Designing a minibinder against Capsicum somatic embryogenesis receptor kinase 1

The target was somatic embryogenesis receptor kinase 1 from Capsicum, and the sequence used may represent just one domain of the protein.

Target sequence: MGLLLKSSELRDLGNTNISGSLRPELGELKNLQYLELYSNNIEGKIPKELGNVENLVSMDLYGNKFEGNIPKSFAKLKSLRFLRLNDNKLTGSIPRELTTLPNLKVLDVSHNDLCGTIPVDGPFESFPMEGVCCWIQVG

Starting minibinder, 73 residues: MEKIKEVLEKARRTGLRIVINGEARRFLYYEEDGKWYVVLLKGKELEILAVADTEEEAYKIDNKAFEEEVRKL

A model of the two together, with the target as the first chain:
């Protein structure tokens, strides 16, 4: 993976029985637009350094064992259209900073251990439903 | 409609999935009947998209429609 620094895509890696954790060095792939690692056995935290991959259009990390919080650094991904993090062990809340992503079309965070409330004041009060949503933890 | 409001108010657990144009899907566990509901929030409208005995089944039913929406983008 590190040997393909010119590549704009890491695709066809879904459901290929990949394990271990993602390395911070993935943040060095400045030309990367598509990161597809879904349905594997990847564990550990999502590296905040992925927020440095500013050309990302699609990040599909669903169906793994990722833990910890969704990185606030993802607010730097101004080209991001698809962020699919469902079916992991993610915790904490959806970062409010994601509301600044101008191109975000799909955000799927279902089937995790996330929690939080829908804010009723400030920037979230008039937040449009297109792009980003919050969820309510009940109980 | 009355059922959906009751589930929204009393659900024990939720999940969130977003589809473009302000439509959001919430996965709600309603303890009183032990079922999982997938609810679509479409502006001011609320619609039950699926009901299942388990969370996994509810997600599976909803994933088909959700993936079709994503492919249109």
């Amino acid at each position: 993976m590190g040997l393909l620094l010119k590549s704009s895509e890491l695709r066809d890696l879904g459901n290929t029985n990949i394990s271990g954790s993602l390395r911070p060095e993935l943040g060095e792939l400045k030309n990367l637009q598509y990161l597809e690692l879904y349905s594997n056995n990847i564990e550990g935290k999502i590296p905040k350094e992925l927020g440095n991959v500013e050309n990302l259009v699609s990040m599909d990390l669903y169906g793994n064992k990722f833990e910890g919080n969704i990185p606030k650094s993802f607010a730097k991904l101004k080209s991001l259209r698809f962020l699919r993090l469902n079916d992991n062990k993610l915790t904490g809340s959806i970062p409010r900073e994601l509301t600044t992503l101008p191109n975000l079309k799909v955000l799927d965070v279902s089937h995790n251990d996330l929690c939080g409330t829908i804010p009723v004041d400030g920037p979230f009060e008039s937040f449009p439903m297109e792009g980003v949503c919050c969820w309510i933890q009940v109980g | 409609m009355e059922k959906i409001k009751e589930v929204l108010e009393k659900a024990r657990r939720t999940g969130l999935r977003i589809v473009i144009n302000g439509e959001a899907r919430r996965f709600l566990y309603y303890e009183e009947d032990g079922k999982w509901y997938v609810v679509l929030l479409k502006g001011k409208e609320l619609e039950i998209l699926a009901v299942a005995d388990t969370e996994e089944e509810a997600y599976k039913i909803d994933n088909k429609a959700f993936e079709e929406e994503v492919r249109k983008l």

The modelled site centred on a short target strand, V106 to D108, and the loop residues on either side, from L104 to H111. Around it lay the charged R84 and D87 and a set of hydrophobic loop residues, including I94, I118, P123, F124, F127 and P128.

All structures here were models, and every effect on binding came from a computed assessment of the interface rather than from an experiment. Each candidate carried one swap in the binder and was compared with the incumbent, the best design up to that point. The first incumbent was the starting design, which could not be placed on the target with confidence.

1. F66S, in the binder's second helix, gave a predicted loss. It exchanged a large aromatic side chain for a small polar one, but neither version had a reliable pose, so the loss could not be traced to a contact.

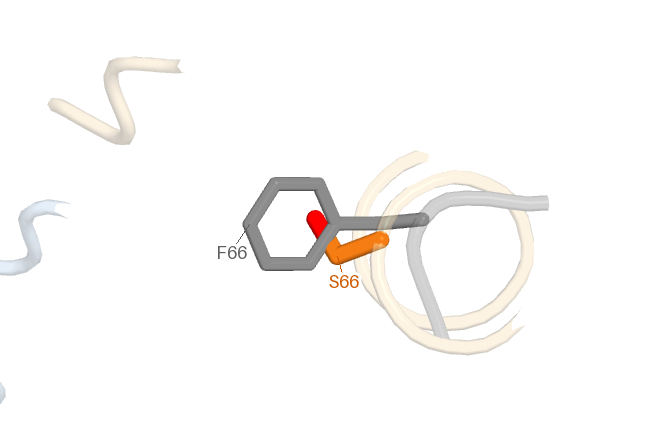
F66S, with the old binder laid onto the new pose, the old side chain gray and the new one orange; target residues, blue in close-ups, are too distant to be drawn. Dashes in these pictures mark polar contacts in a single prediction; the discussion ignores those that don't recur across predictions.

2. I20P, in the binder's first strand, also brought a predicted loss. Proline lacks a backbone NH and generally suits strands poorly, which may have mattered, although the placement was uncertain both before and after.

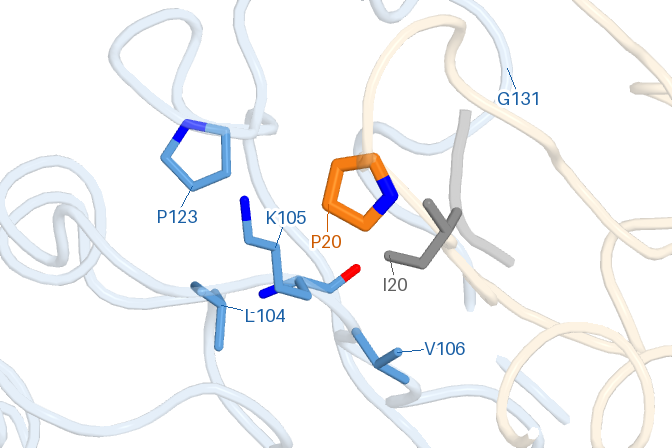
I20P, with target residues L104, K105, V106, P123 and G131.

3. With F66H, the result was a predicted loss. Histidine kept a ring at this helical position while making it smaller and more polar. There was still no trustworthy complex to interpret, and the starting design stayed.

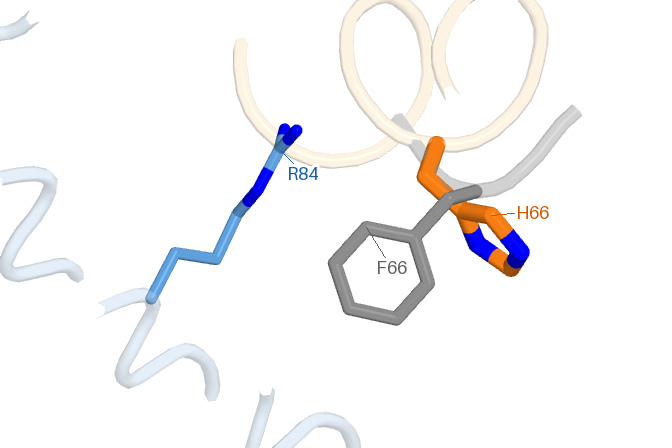
F66H and target R84, with the old binder laid onto the new pose.

4. R13K, in the first helix, produced a large predicted gain and became the incumbent. The binder now had a credible pose, with its first strand hydrogen bonded along the target's backbone. The swap preserved the positive charge, and K13 only grazed target H111, so its own contacts did not explain the size of the effect.

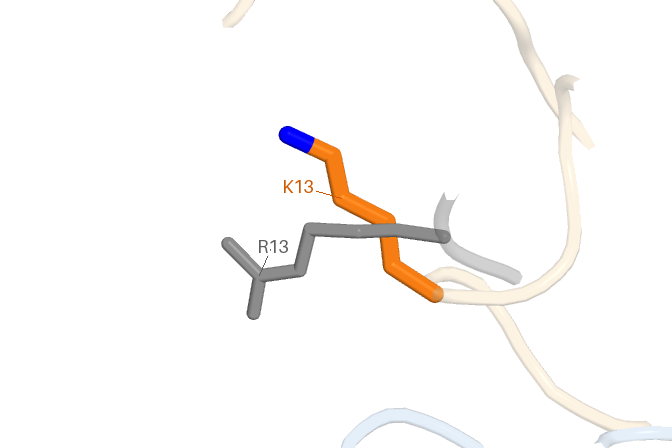
R13K, with the old binder laid onto the new pose and no target residue near enough to draw.

5. A large predicted loss followed I20F. Binder I20 had made a backbone hydrogen bond with target K105 and rested against K105 and P123. Phenylalanine kept the K105 interactions but traded P123 for L104 and F124. Further along the strand, binder L16 lost target I94 and binder I18 lost target F127, suggesting that the ring was accommodated at its neighbours' expense.

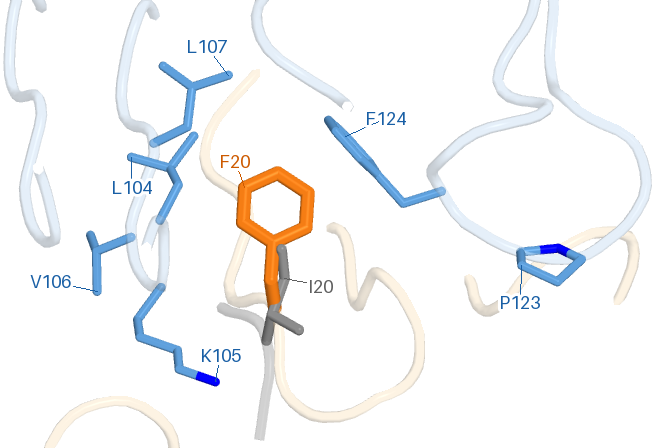
I20F, with target residues L104 to L107, P123 and F124.

6. K13Y led to a predicted loss. In place of lysine's light touch on target H111, tyrosine lay against target G116. The pose shifted and binder A24 came away from target F127, so the new contact apparently did not repay the rearrangement.

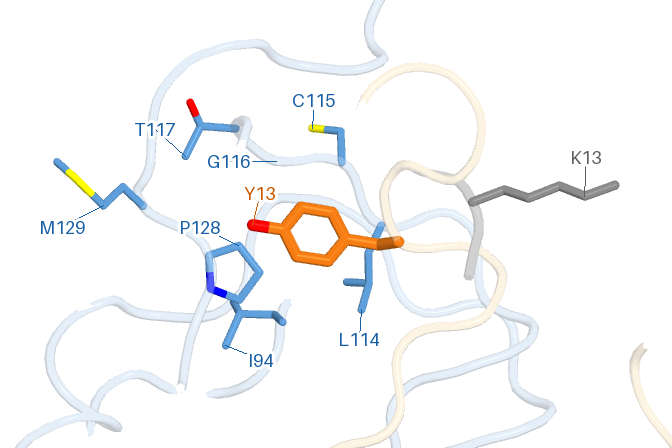
K13Y, with the old binder laid onto the new pose and target residues including I94, C115, G116 and T117.

7. E9H, in the first helix, caused a large predicted loss. Binder E9 had no consistent partner on the target, yet with histidine there the binder could no longer be placed reliably. No direct contact accounted for this.

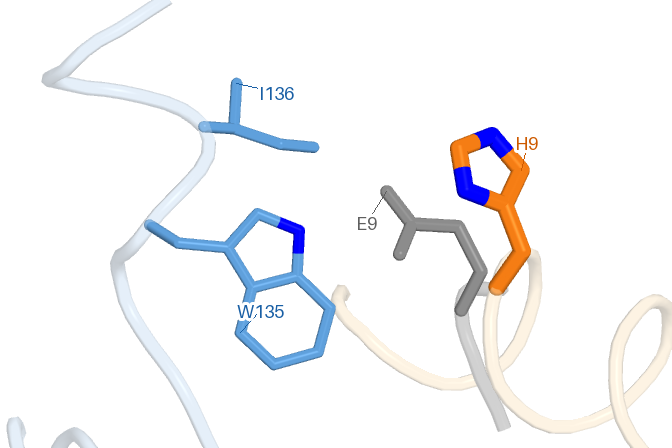
E9H, with the variant laid onto the earlier pose beside target W135 and I136.

8. E9N likewise gave a large predicted loss, and the pose again became uncertain. Asparagine and histidine both favor helices less than glutamate does, so an indirect effect through the binder's first helix was one possible cause.

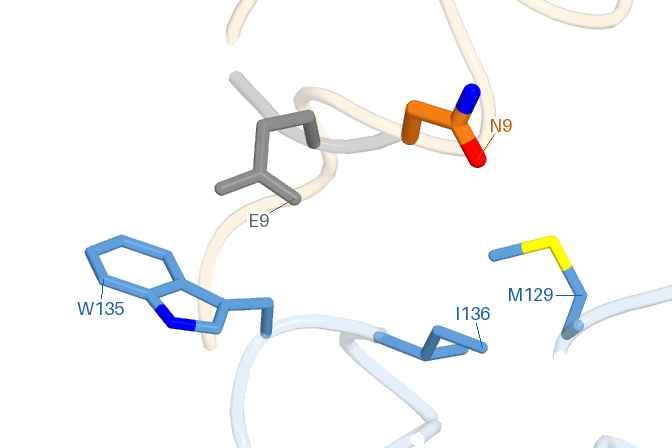
E9N, with target residues M129, W135 and I136.

9. For L16F, in the first strand, the predicted loss was large. Leucine had nestled against target I94 and I118 while its backbone hydrogen bonded with V109 and S110. Phenylalanine retained both hydrophobic partners and added F127, but the S110 bond disappeared, as did the contact of binder L73 with target K105. The extra bulk probably disturbed the pairing of the backbones.

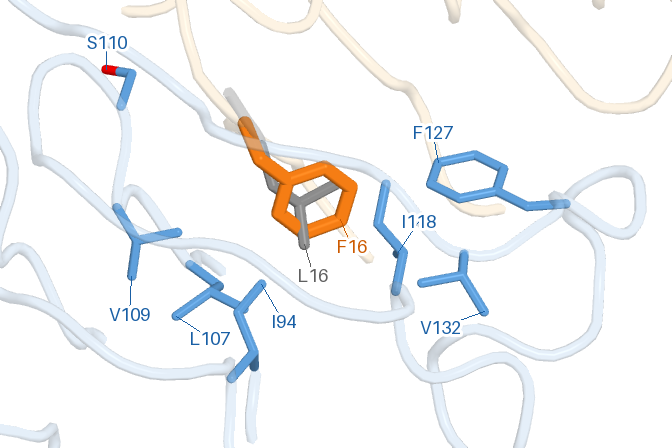
L16F, with target residues including I94, V109, S110, I118 and F127.

10. K13F resulted in a large predicted loss. The slight contact with target H111 went, phenylalanine found no lasting replacement, and the pose moved. Binder R17 picked up a hydrogen bond to target S110, but binder L16 and A24 lost target I94 and F127, respectively. Both aromatic swaps at this position had thus displaced the binder and cost packing elsewhere.

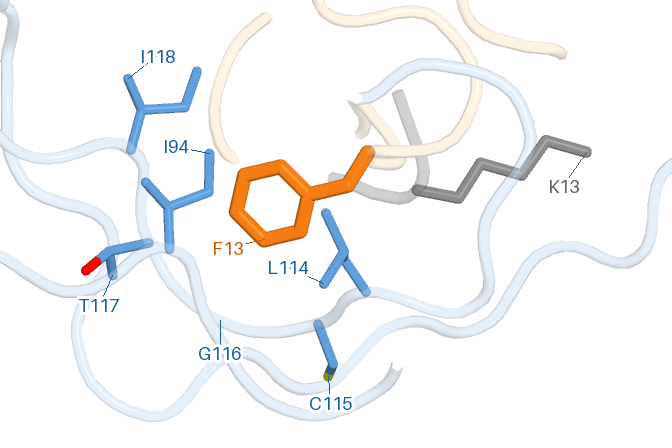
K13F, with the old binder laid onto the new pose and target residues I94 and L114 to I118.

11. R12M, also in the first helix, came out as a large predicted loss. Arginine had only brushed target V132, C133 and W135, whereas methionine settled on target I118 in a shifted pose. Binder L16 left target I94, and binder I18 and A24 both left target F127. The new hydrophobic contact seemed a poor exchange for that strand packing.

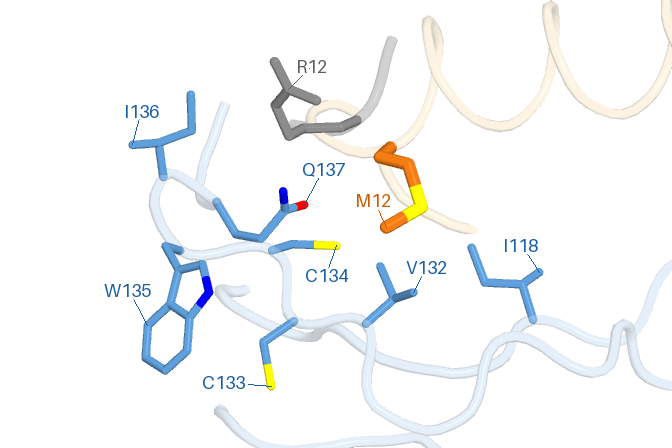
R12M, with target residues I118 and V132 to Q137.

12. Y59R, in the second helix, delivered a predicted gain. Tyrosine had leaned on target H111, and arginine preserved that contact while forming a salt bridge with target D87. A long side chain with a positive tip could serve both partners, which was the likely benefit. This candidate, carrying R13K+Y59R, became the incumbent.

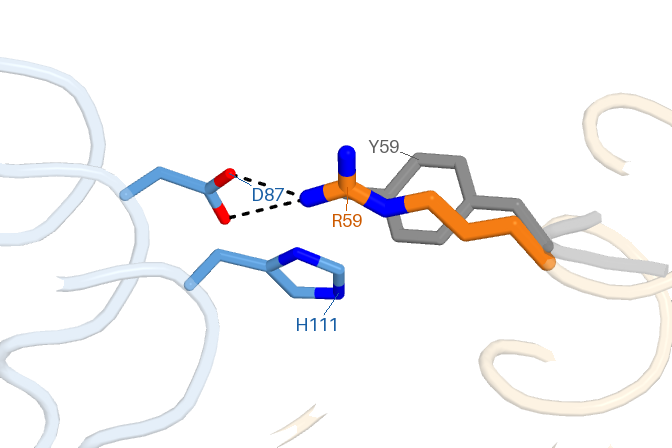
Y59R, with target residues D87 and H111.

13. I20F, repeated on the new incumbent, gave a predicted loss. This time phenylalanine kept isoleucine's contacts with target K105 and P123, backbone bond included, and added L104 and F124. The contacts offered no clear reason for the loss, but touching more of the target had again failed to help.

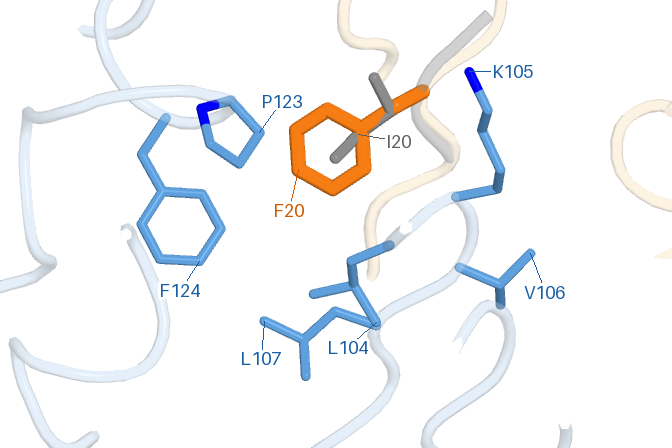
I20F on the R13K+Y59R design, with target residues L104 to L107, P123 and F124.

14. F66K incurred a large predicted loss. In the incumbent, binder F66 lay across V106 and D108 of the target strand, and with lysine no dependable pose remained. Although lysine might in principle have paired with D108, this spot appeared to need the ring's broad nonpolar face. That reading also fitted the earlier losses with serine and histidine.

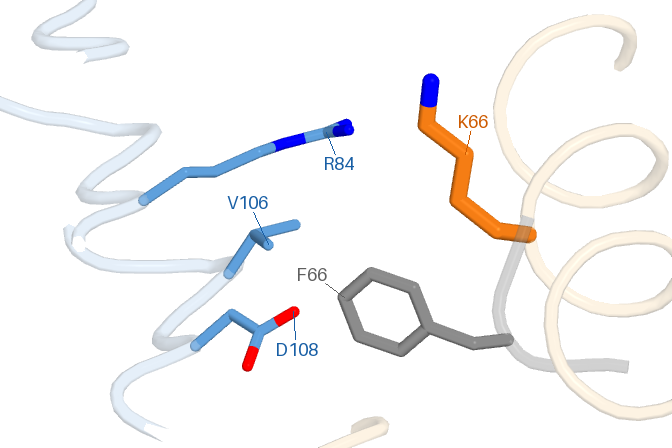
F66K, with the variant laid onto the earlier pose beside target R84, V106 and D108.

15. I18F, in the first strand, left predicted binding essentially unchanged. Phenylalanine maintained the backbone bond to target L107 and the packing with F124 and F127, and also pressed against L107. Binder K13 gained a backbone bond with target H111 and a salt bridge with D113. Meanwhile binder L16 exchanged packing on target I94 for V109, and binder Y29 lost target H111. These changes may have cancelled out, and the incumbent was kept.

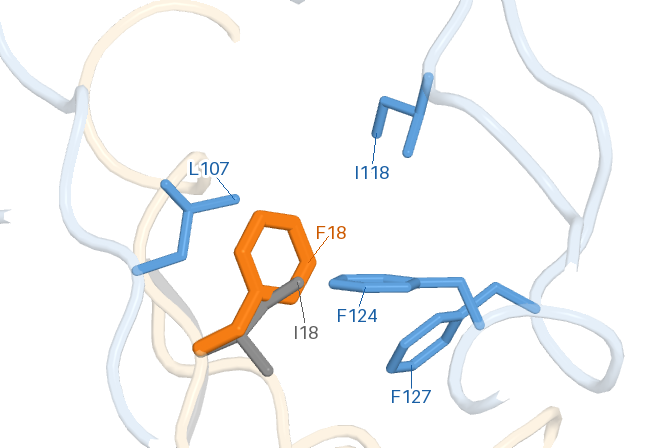
I18F, with target residues L107, I118, F124 and F127.

16. E9K made no appreciable predicted difference and was not carried forward. Where glutamate had lacked a steady partner, lysine just reached target E130. Since reversing the charge was tolerated, the losses with histidine and asparagine were unlikely to reflect a need for an acid. A long, charged, helix-friendly side chain was what the tolerated residues had in common.

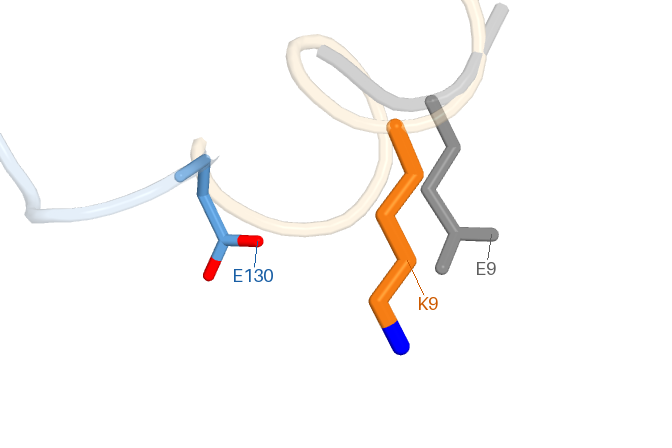
E9K, with target residue E130.

17. A predicted loss came with I20D. Aspartate held on to target K105, backbone bond included, but gave up P123. Binder L16 gained packing on target V109, while binder L8, R12 and A24 lost theirs on target E130, C133 and F127, respectively. A short, charged side chain was probably a poor match for this largely nonpolar patch.

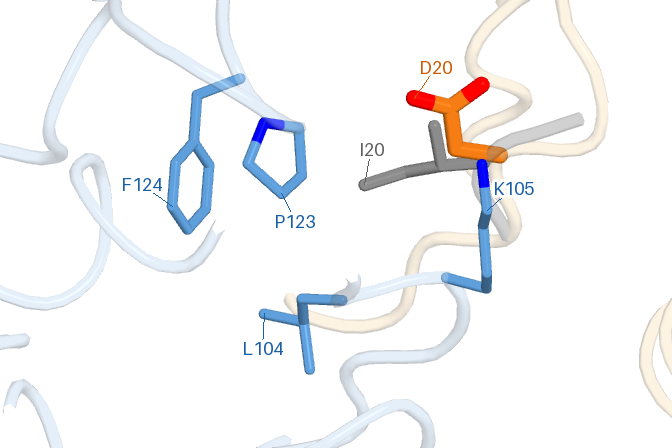
I20D, with target residues L104, K105, P123 and F124.

18. R59E registered a predicted loss. The salt bridge to target D87 vanished, the packing on target H111 dwindled to a graze, and binder Y29 lost H111 as well. Putting an acid near D87 was presumably unfavorable, in keeping with the gain from arginine here.

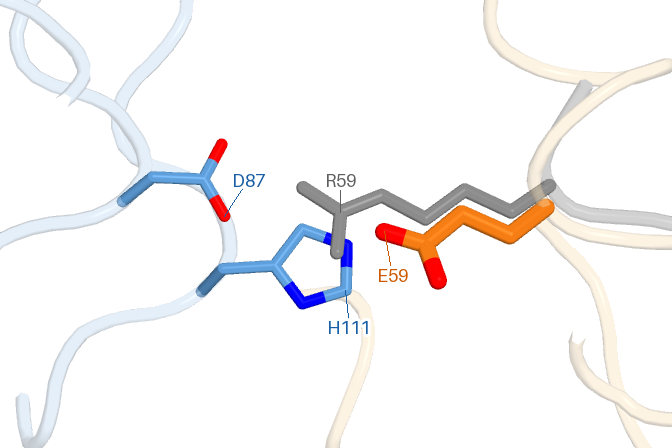
R59E, with target residues D87 and H111.

The best design overall was candidate 12, R13K+Y59R, which showed a large predicted gain over the start and had a confidently modelled interface.

Final sequence: MEKIKEVLEKARKTGLRIVINGEARRFLYYEEDGKWYVVLLKGKELEILAVADTEEEARKIDNKAFEEEVRKL

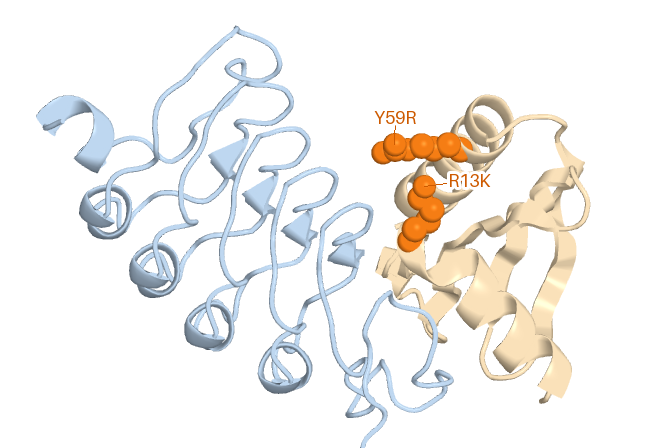
The final complex, with the target pale blue, the binder pale orange and the changed side chains, K13 and R59, as orange spheres.

The predictions favored a binder that paired its first strand with the target's backbone: binder L16 with target V109 and S110, I18 with L107, and I20 with K105. Branched aliphatic side chains suited these positions, covering target I94, I118, P123, F124 and F127. Phenylalanine was tolerated at binder position 18 but disfavored at 16 and 20, and proline and aspartate were also disfavored at 20. From the other strands, binder A24 and R26 met target F127, Y29 met H111, and L41 met P128.

On the binder's second helix, the models preferred phenylalanine at 66, over target V106 and D108, to serine, histidine or lysine. At 59 they preferred arginine, which engaged both target D87 and H111, to tyrosine or glutamate. Binder V70 and L73 extended the packing to target V106 and K105, and salt bridges joined binder R17 to target D108 and binder E67 to target R84, though none of these binder residues was varied.

The first helix mattered more than its modest contacts suggested. In the final model, binder L8 rested on target P128 and E130, and binder R12 hydrogen bonded to the backbone of target C133. The predictions favored glutamate or lysine at 9, arginine at 12 and lysine in particular at 13. They argued against histidine or asparagine at 9, methionine at 12 and aromatics at 13, all of which moved or unsettled the pose.